A tryptophan in a loop of the target, a DUF1877 domain-containing protein from Streptomyces, offers a broad aromatic face in a site rich in glycine. A 74-residue minibinder meets this site mainly through its second helix.

Target sequence: MAVTLLLARISQGYLDAYADAVDPGDPEGAYLARDPPDGWTDLDWSSGALVESARYAGLGPERIAALGVAVGGDPAVDVSFVLPGHPWSAFGRPAAVGPVEVAGIARTLGRIDWSGVMAALPDEDGEAIAALGGVCGPIRDPRAYLSGHFAALRELYERAACHGQLVVLWWD

Starting binder: SEEEIEELEEAVEEVEEEIEEHREALNELYKKNPDKGAEDYDEEDYEIWQEHMLEIFFLFKKNNQLYVAIFRLQ

Predicted structure:
């Protein structure tokens, strides 16, 4: 059973309705009763390597911070209503990114030249994995793996920004 | 203030040291499991790998928060 990082885009109304439905006596109940989010992506285990690739390529602190919030969440968004026993809490605390920050992240991710980030890695796959400090793991074609997940991440944030939405993140 | 920045930089160093401990543990698993992705590990090794990867995720998240705080003070 593989645990991966899931990101979903939701409206504020969806989040508020969810928060109102949470029952400490039945932590799963609100989750089981709700409609699926508007859209989602599975980043697998790529989040650390996405950020580390950006650092390795020498991207500036604003872009690195935006990418870090995009894959890790913003502690300013209150998700404390998500209780232990809730599926989003199975492997640690969930996180979220509010709509204003989502819009800023979408703009910043859209300006990253990801081809350039991948070009900064060593050409040989084993050397590229080693340059990322082992957080990518031994995979074939790390550039394709990371490029696919970055594109999915950027698209998720772009769509959330277009709709004034939040992004919620959890390990599942 | 300069004192606040120094405190945050010390916190970053502590977090980075913890990350390095987890990276060393991951590297030992990779040596034990040459030419395998984590999906091909036995159950015990996969659970160890997963634990270290999750710890690194939360440490990276903490570190990013610290860097943002430092940049806002400069």
């Amino acid at each position: 059973m593989a645990v991966t990082l899931l990101l979903a885009r939701i409206s504020q109304g969806y989040l508020d309705a969810y928060a109102d439905a949470v029952d400490p006596g039945d932590p799963e109940g609100a989750y089981l009763a709700r409609d699926p989010p508007d859209g989602w992506t599975d980043l697998d285990w790529s989040s650390g390597a996405l950020v580390e690739s950006a650092r390795y390529a020498g991207l500036g602190p604003e872009r690195i911070a935006a990418l870090g919030v995009a894959v890790g969440g913003d502690p300013a968004v209150d998700v404390s209503f998500v209780l232990p026993g809730h599926p989003w809490s199975a492997f640690g605390r969930p996180a979220a990114v509010g709509p204003v920050e989502v819009a800023g992240i979408a703009r910043t991710l859209g300006r990253i030249d990801w081809s350039g980030v991948m070009a900064a890695l060593p050409d040989e796959d084993g050397e590229a994995i080693a340059a990322l400090g082992g957080v990518c793991g031994p995979i074939r074609d790390p550039r394709a793996y990371l490029s696919g997940h970055f594109a999915a991440l950027r698209e998720l944030y772009e769509r959330a920004a277009c709709h004034g939405q939040l992004v919620v993140l959890w390990w599942d | 203030s300069e004192e606040e920045i120094e405190e945050l930089e010390e916190a970053v160093e502590e977090v980075e040291e913890e990350i390095e401990e987890h990276r060393e543990a991951l590297n030992e698993l990779y040596k034990k499991n040459p030419d395998k992705g984590a999906e091909d590990y036995d159950e015990e090794d996969y659970e160890i790998w997963q634990e270290h990867m999750l710890e690194i995720f939360f440490l990276f998240k903490k570190n990013n928060q610290l860097y943002v705080a430092i940049f806002r003070l400069q």

The tryptophan is target W45, and binder W49, Q50, M53 and L54 gather around it. All structures and binding effects here are model predictions, and experiments might show otherwise. Each variant makes one replacement in the baseline, the best design so far.

## Variant 1: Q65H

Binder Q65, in the second helix, rests against target P75. Replacing it with histidine is predicted to hurt binding badly. The variant cannot be placed reliably on the target, so its contacts offer no explanation.

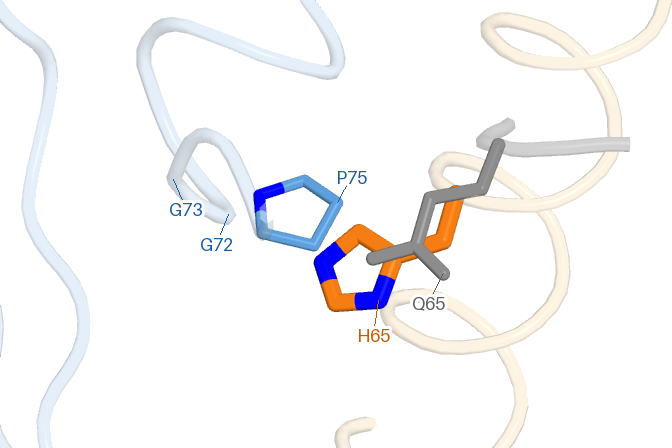
Q65H near target G72, G73 and P75, with the old side chain gray, the new one orange and target residues blue. Throughout, dashed lines are the polar contacts of just the one model drawn; some don't hold up in repeat predictions, and the text doesn't count them.

## Variant 2: N64S

Binder N64 lies against G68 in a target helix. The predicted outcome of N64S is a large loss of affinity. No dependable pose emerges, but serine may be too short to reach a surface where glycine offers no side chain.

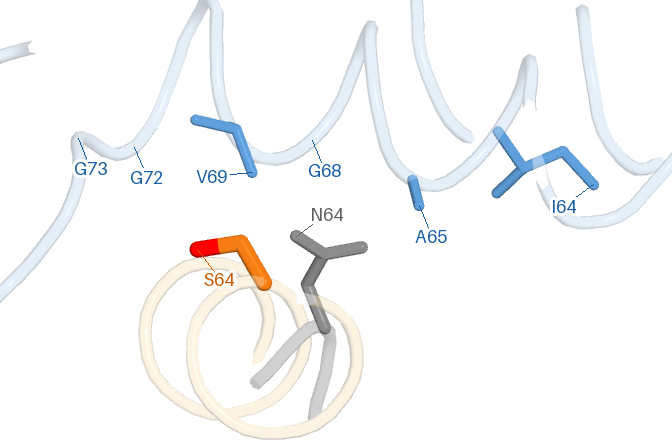
N64S with target I64, A65, G68, V69, G72 and G73.

## Variant 3: Y46Q

Binder Y46, early in the second helix, grazes target A2, V3 and W45. When Y46Q is applied, modelled binding weakens. Glutamine only brushes target M1, which suggests that even loose coverage by the aromatic ring is useful.

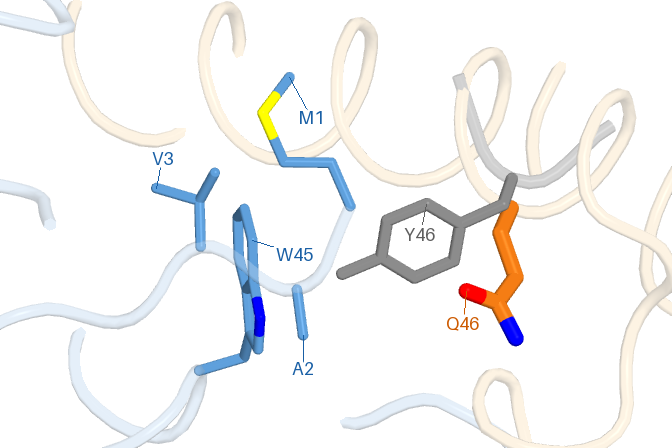
Y46Q with target M1, A2, V3 and W45.

## Variant 4: Q50D

One turn along, binder Q50 sits against target V3 and W45. Introduced here, aspartate is a major setback for predicted binding. The bound arrangement is uncertain, though a shorter, charged side chain plausibly suits these nonpolar neighbours poorly.

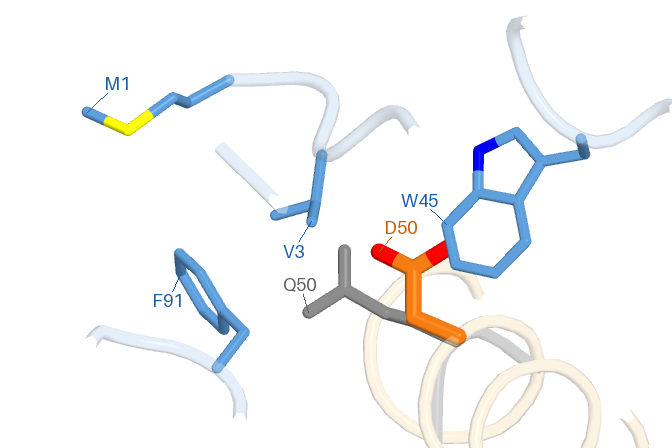
Q50D laid onto the earlier design's pose, with target M1, V3, W45 and F91.

## Variant 5: A38L

Binder A38, in the loop between the helices, has no lasting contact with the target. In the A38L variant, the computed interaction is stronger, and this becomes the baseline.

Leucine reaches target P138, and binder Y41 settles against the same proline. Farther away, binder Q50 gains hydrogen bonds to the backbone of target M1 and V3. The larger nonpolar side chain probably anchors the loop on the proline ring, which may help seat the adjoining helix.

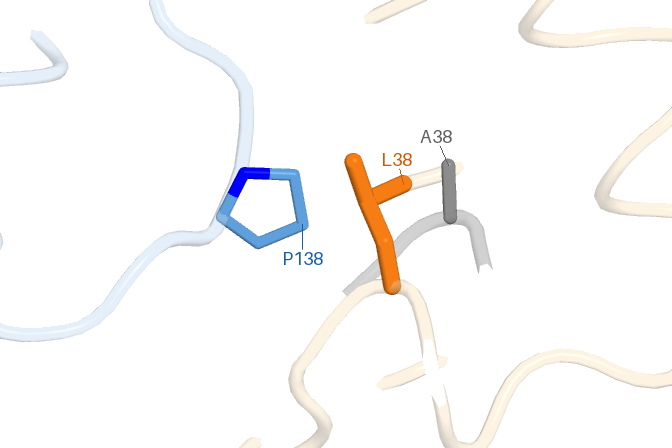
A38L with target P138.

## Variant 6: Q65H

In the baseline carrying L38, binder Q65 still leans on target P75. With Q65H, predicted binding is greatly diminished.

Histidine keeps the proline contact, but its neighbours rearrange. Binder F57 leaves target L5 for W45 and G48, binder F60 loses target E52, and binder K61 moves its hydrogen bond from the backbone of target G72 to that of R93. The ring may be shifting the helix out of its preferred seat.

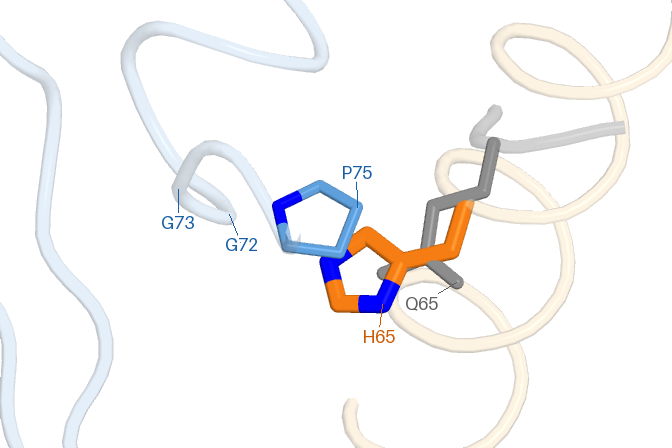
Q65H with target G72, G73 and P75.

## Variant 7: V68I

Binder V68, late in the second helix, only skims target A65. Isoleucine here is predicted to help binding, and it joins L38 in the baseline.

I68 sits properly against target A65, and binder F57 picks up contact with target G72. The extra carbon likely closes a small gap over the alanine while keeping valine's branched shape.

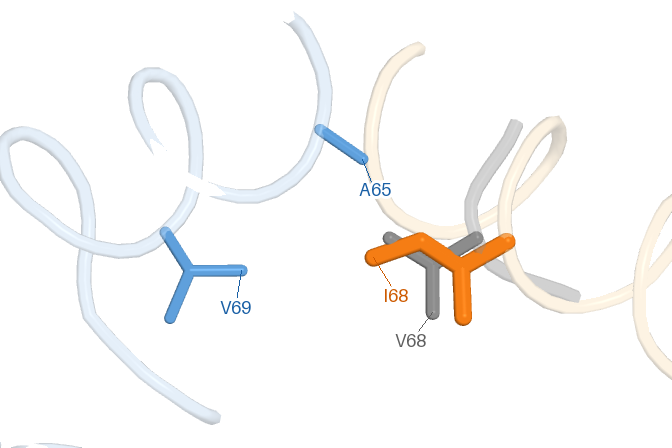
V68I with target A65 and V69.

## Variant 8: Q65H

With L38 and I68 in place, binder Q65 again touches target P75. The predicted outcome of Q65H is a steep drop in affinity. Histidine still meets P75 and nothing else is gained or lost, so the contacts do not explain the result. The rearrangement in variant 6 therefore cannot be the general cause.

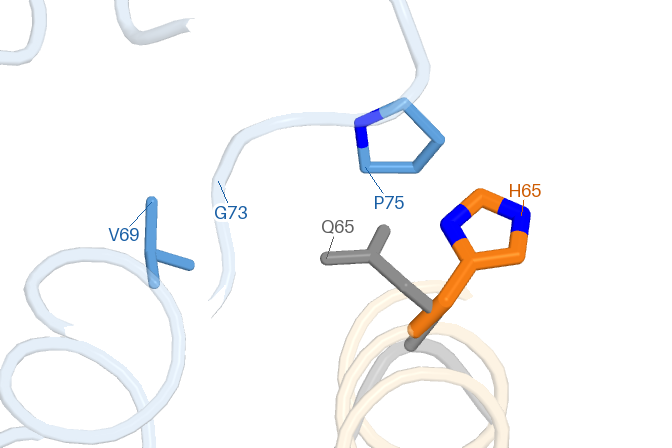
Q65H with target V69, G73 and P75.

## Variant 9: R23Y

Binder R23, in the first helix, forms a salt bridge with target E52 in the starting design. In the present baseline it instead lies against target G133 and hydrogen-bonds to its backbone. When R23Y is applied, binding is expected to weaken.

Tyrosine touches target G133 and V135 but lacks the hydrogen bond. The added packing apparently does not repay the lost polar interaction.

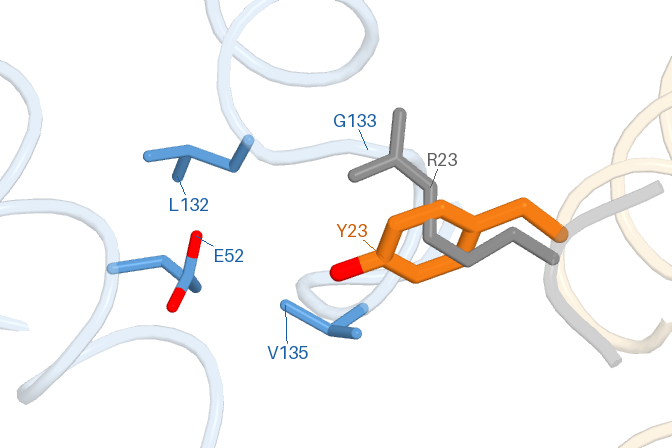
R23Y with target E52, L132, G133 and V135.

## Variant 10: Y41R

Binder Y41 shares target P138 with its loop neighbour L38. Introduced here, arginine is a setback for modelled binding. It makes no persistent target contact, probably because a flexible, charged chain matches proline less well than a flat aromatic ring does.

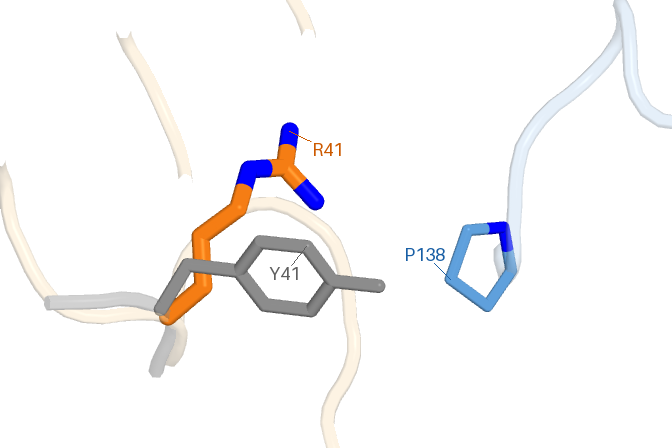
Y41R with target P138.

## Variant 11: I56L

Binder I56, midway along the second helix, presses on target V135. In the I56L variant, the predicted interaction is about as strong as before, and the baseline keeps isoleucine.

Leucine only grazes V135. Binder R23 and F60 lose their packing against target G133 and E52, respectively, and binder Q50 loses its hydrogen bond to target M1. The contacts do not show why these losses cost so little.

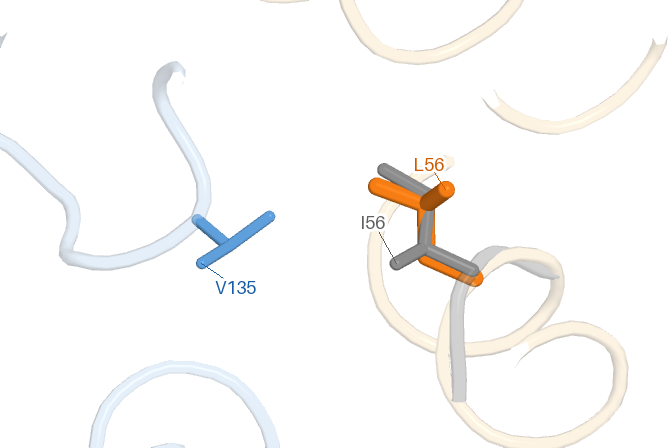
I56L with target V135.

## Variant 12: M53N

Binder M53, in the second helix, spans target W45 and V135. With M53N, computed binding is sharply diminished.

Asparagine retains only W45. Binder I56 also loses its hold on target V135, and binder N64 loses a hydrogen bond to the backbone of target A65. A short polar side chain seems unable to bridge these hydrophobic residues as methionine does.

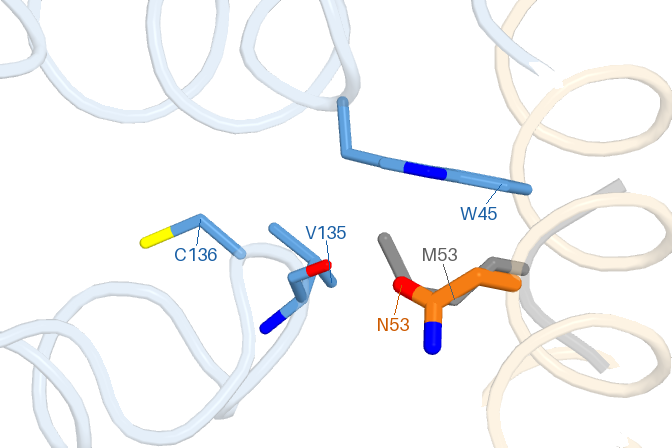
M53N with target W45, V135 and C136.

## Variant 13: F58I

Binder F58, in the same helix, makes only light contact with target F91, G92 and W171. Replacing it with isoleucine is predicted to hurt binding severely.

I58 has no stable target contact, and binder F57 slides from target L5 and G72 to W45 and G48. The ring at position 58 may help keep its neighbour in place, and so matter more than its own contacts suggest.

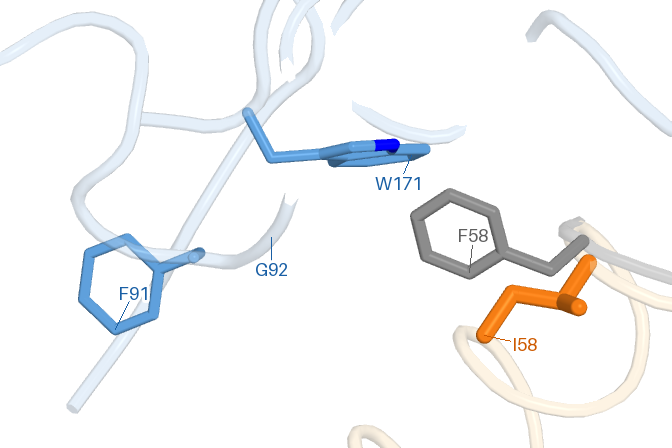
F58I with target F91, G92 and W171.

## Variant 14: I56V

I56V trims a carbon from the binder side chain that rests on target V135. The predicted outcome is a loss of affinity.

Valine scarcely reaches V135. The tolerated leucine also touches it only lightly, so that contact alone does not separate the two. Leucine preserves isoleucine's volume, which suggests that nonpolar bulk matters here.

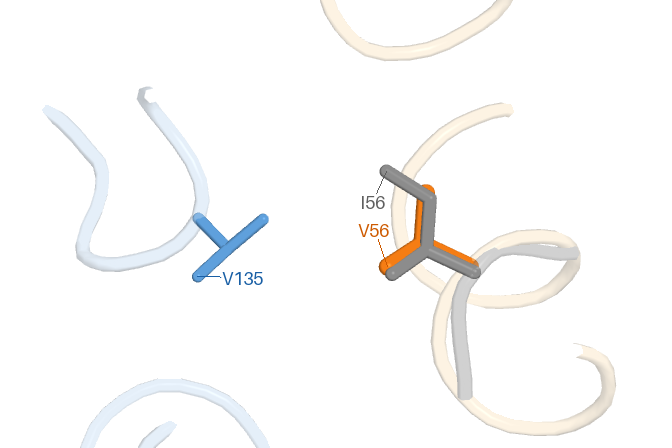
I56V with target V135.

## Variant 15: I68Y

Binder I68 sits against target A65. When I68Y is applied, binding is expected to weaken greatly. Tyrosine finds no steady partner on the target, and binder N64 loses its hydrogen bond to the backbone of target A65. The ring is probably too large for a space that isoleucine fills and valine underfills.

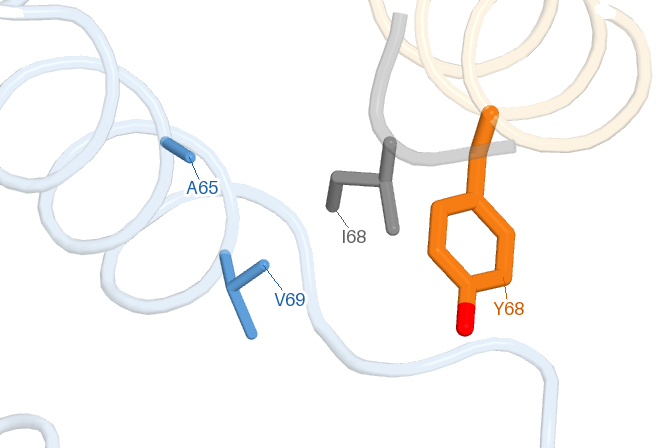
I68Y with target A65 and V69.

## The resulting design

The best design is A38L+V68I. Its predicted binding is far better than that of the start, and its interface is modelled with confidence.

Final binder: SEEEIEELEEAVEEVEEEIEEHREALNELYKKNPDKGLEDYDEEDYEIWQEHMLEIFFLFKKNNQLYIAIFRLQ

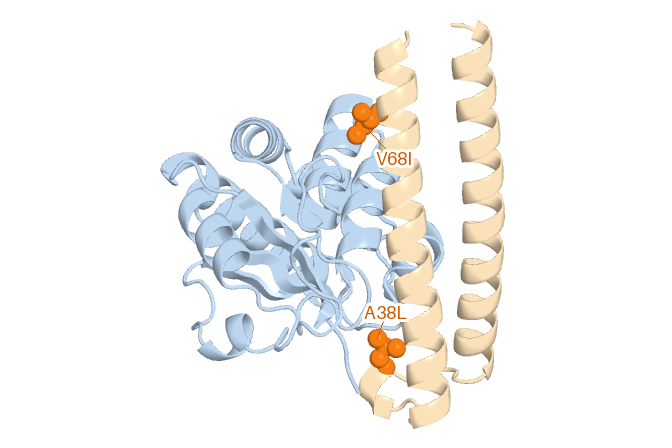
The whole final complex, with the target pale blue, the binder pale orange and the side chains changed by A38L+V68I as orange spheres.

## What this target wants

The predictions favor a helix with a large nonpolar centre. Binder W49, M53 and L54 cover target W45, binder L54 and F57 meet target W171, and binder M53, I56 and F60 surround target V135. Among the residues tried, methionine is preferred at 53, isoleucine or leucine at 56 and phenylalanine at 58. The roles of W49, L54, F57 and F60 rest on modelled contacts alone.

At the edges, the predictions favor side chains sized to the target surface. Binder L38 and Y41 join Y30 around target P138, binder Y46 lies by the target's N-terminus, and isoleucine at 68 suits target A65 better than valine or tyrosine.

The final hydrogen bonds go to the target's backbone, from binder R23, Y30, Q50, K61 and N64. The predictions favor keeping arginine at 23, glutamine at 50 and asparagine at 64, along with glutamine at 65 beside target P75. They disfavor shortening positions 50, 53, 56 or 64, removing the rings at 41, 46 or 58, and placing tyrosine at 23 or 68. Histidine at 65 fares far worse in every baseline tried.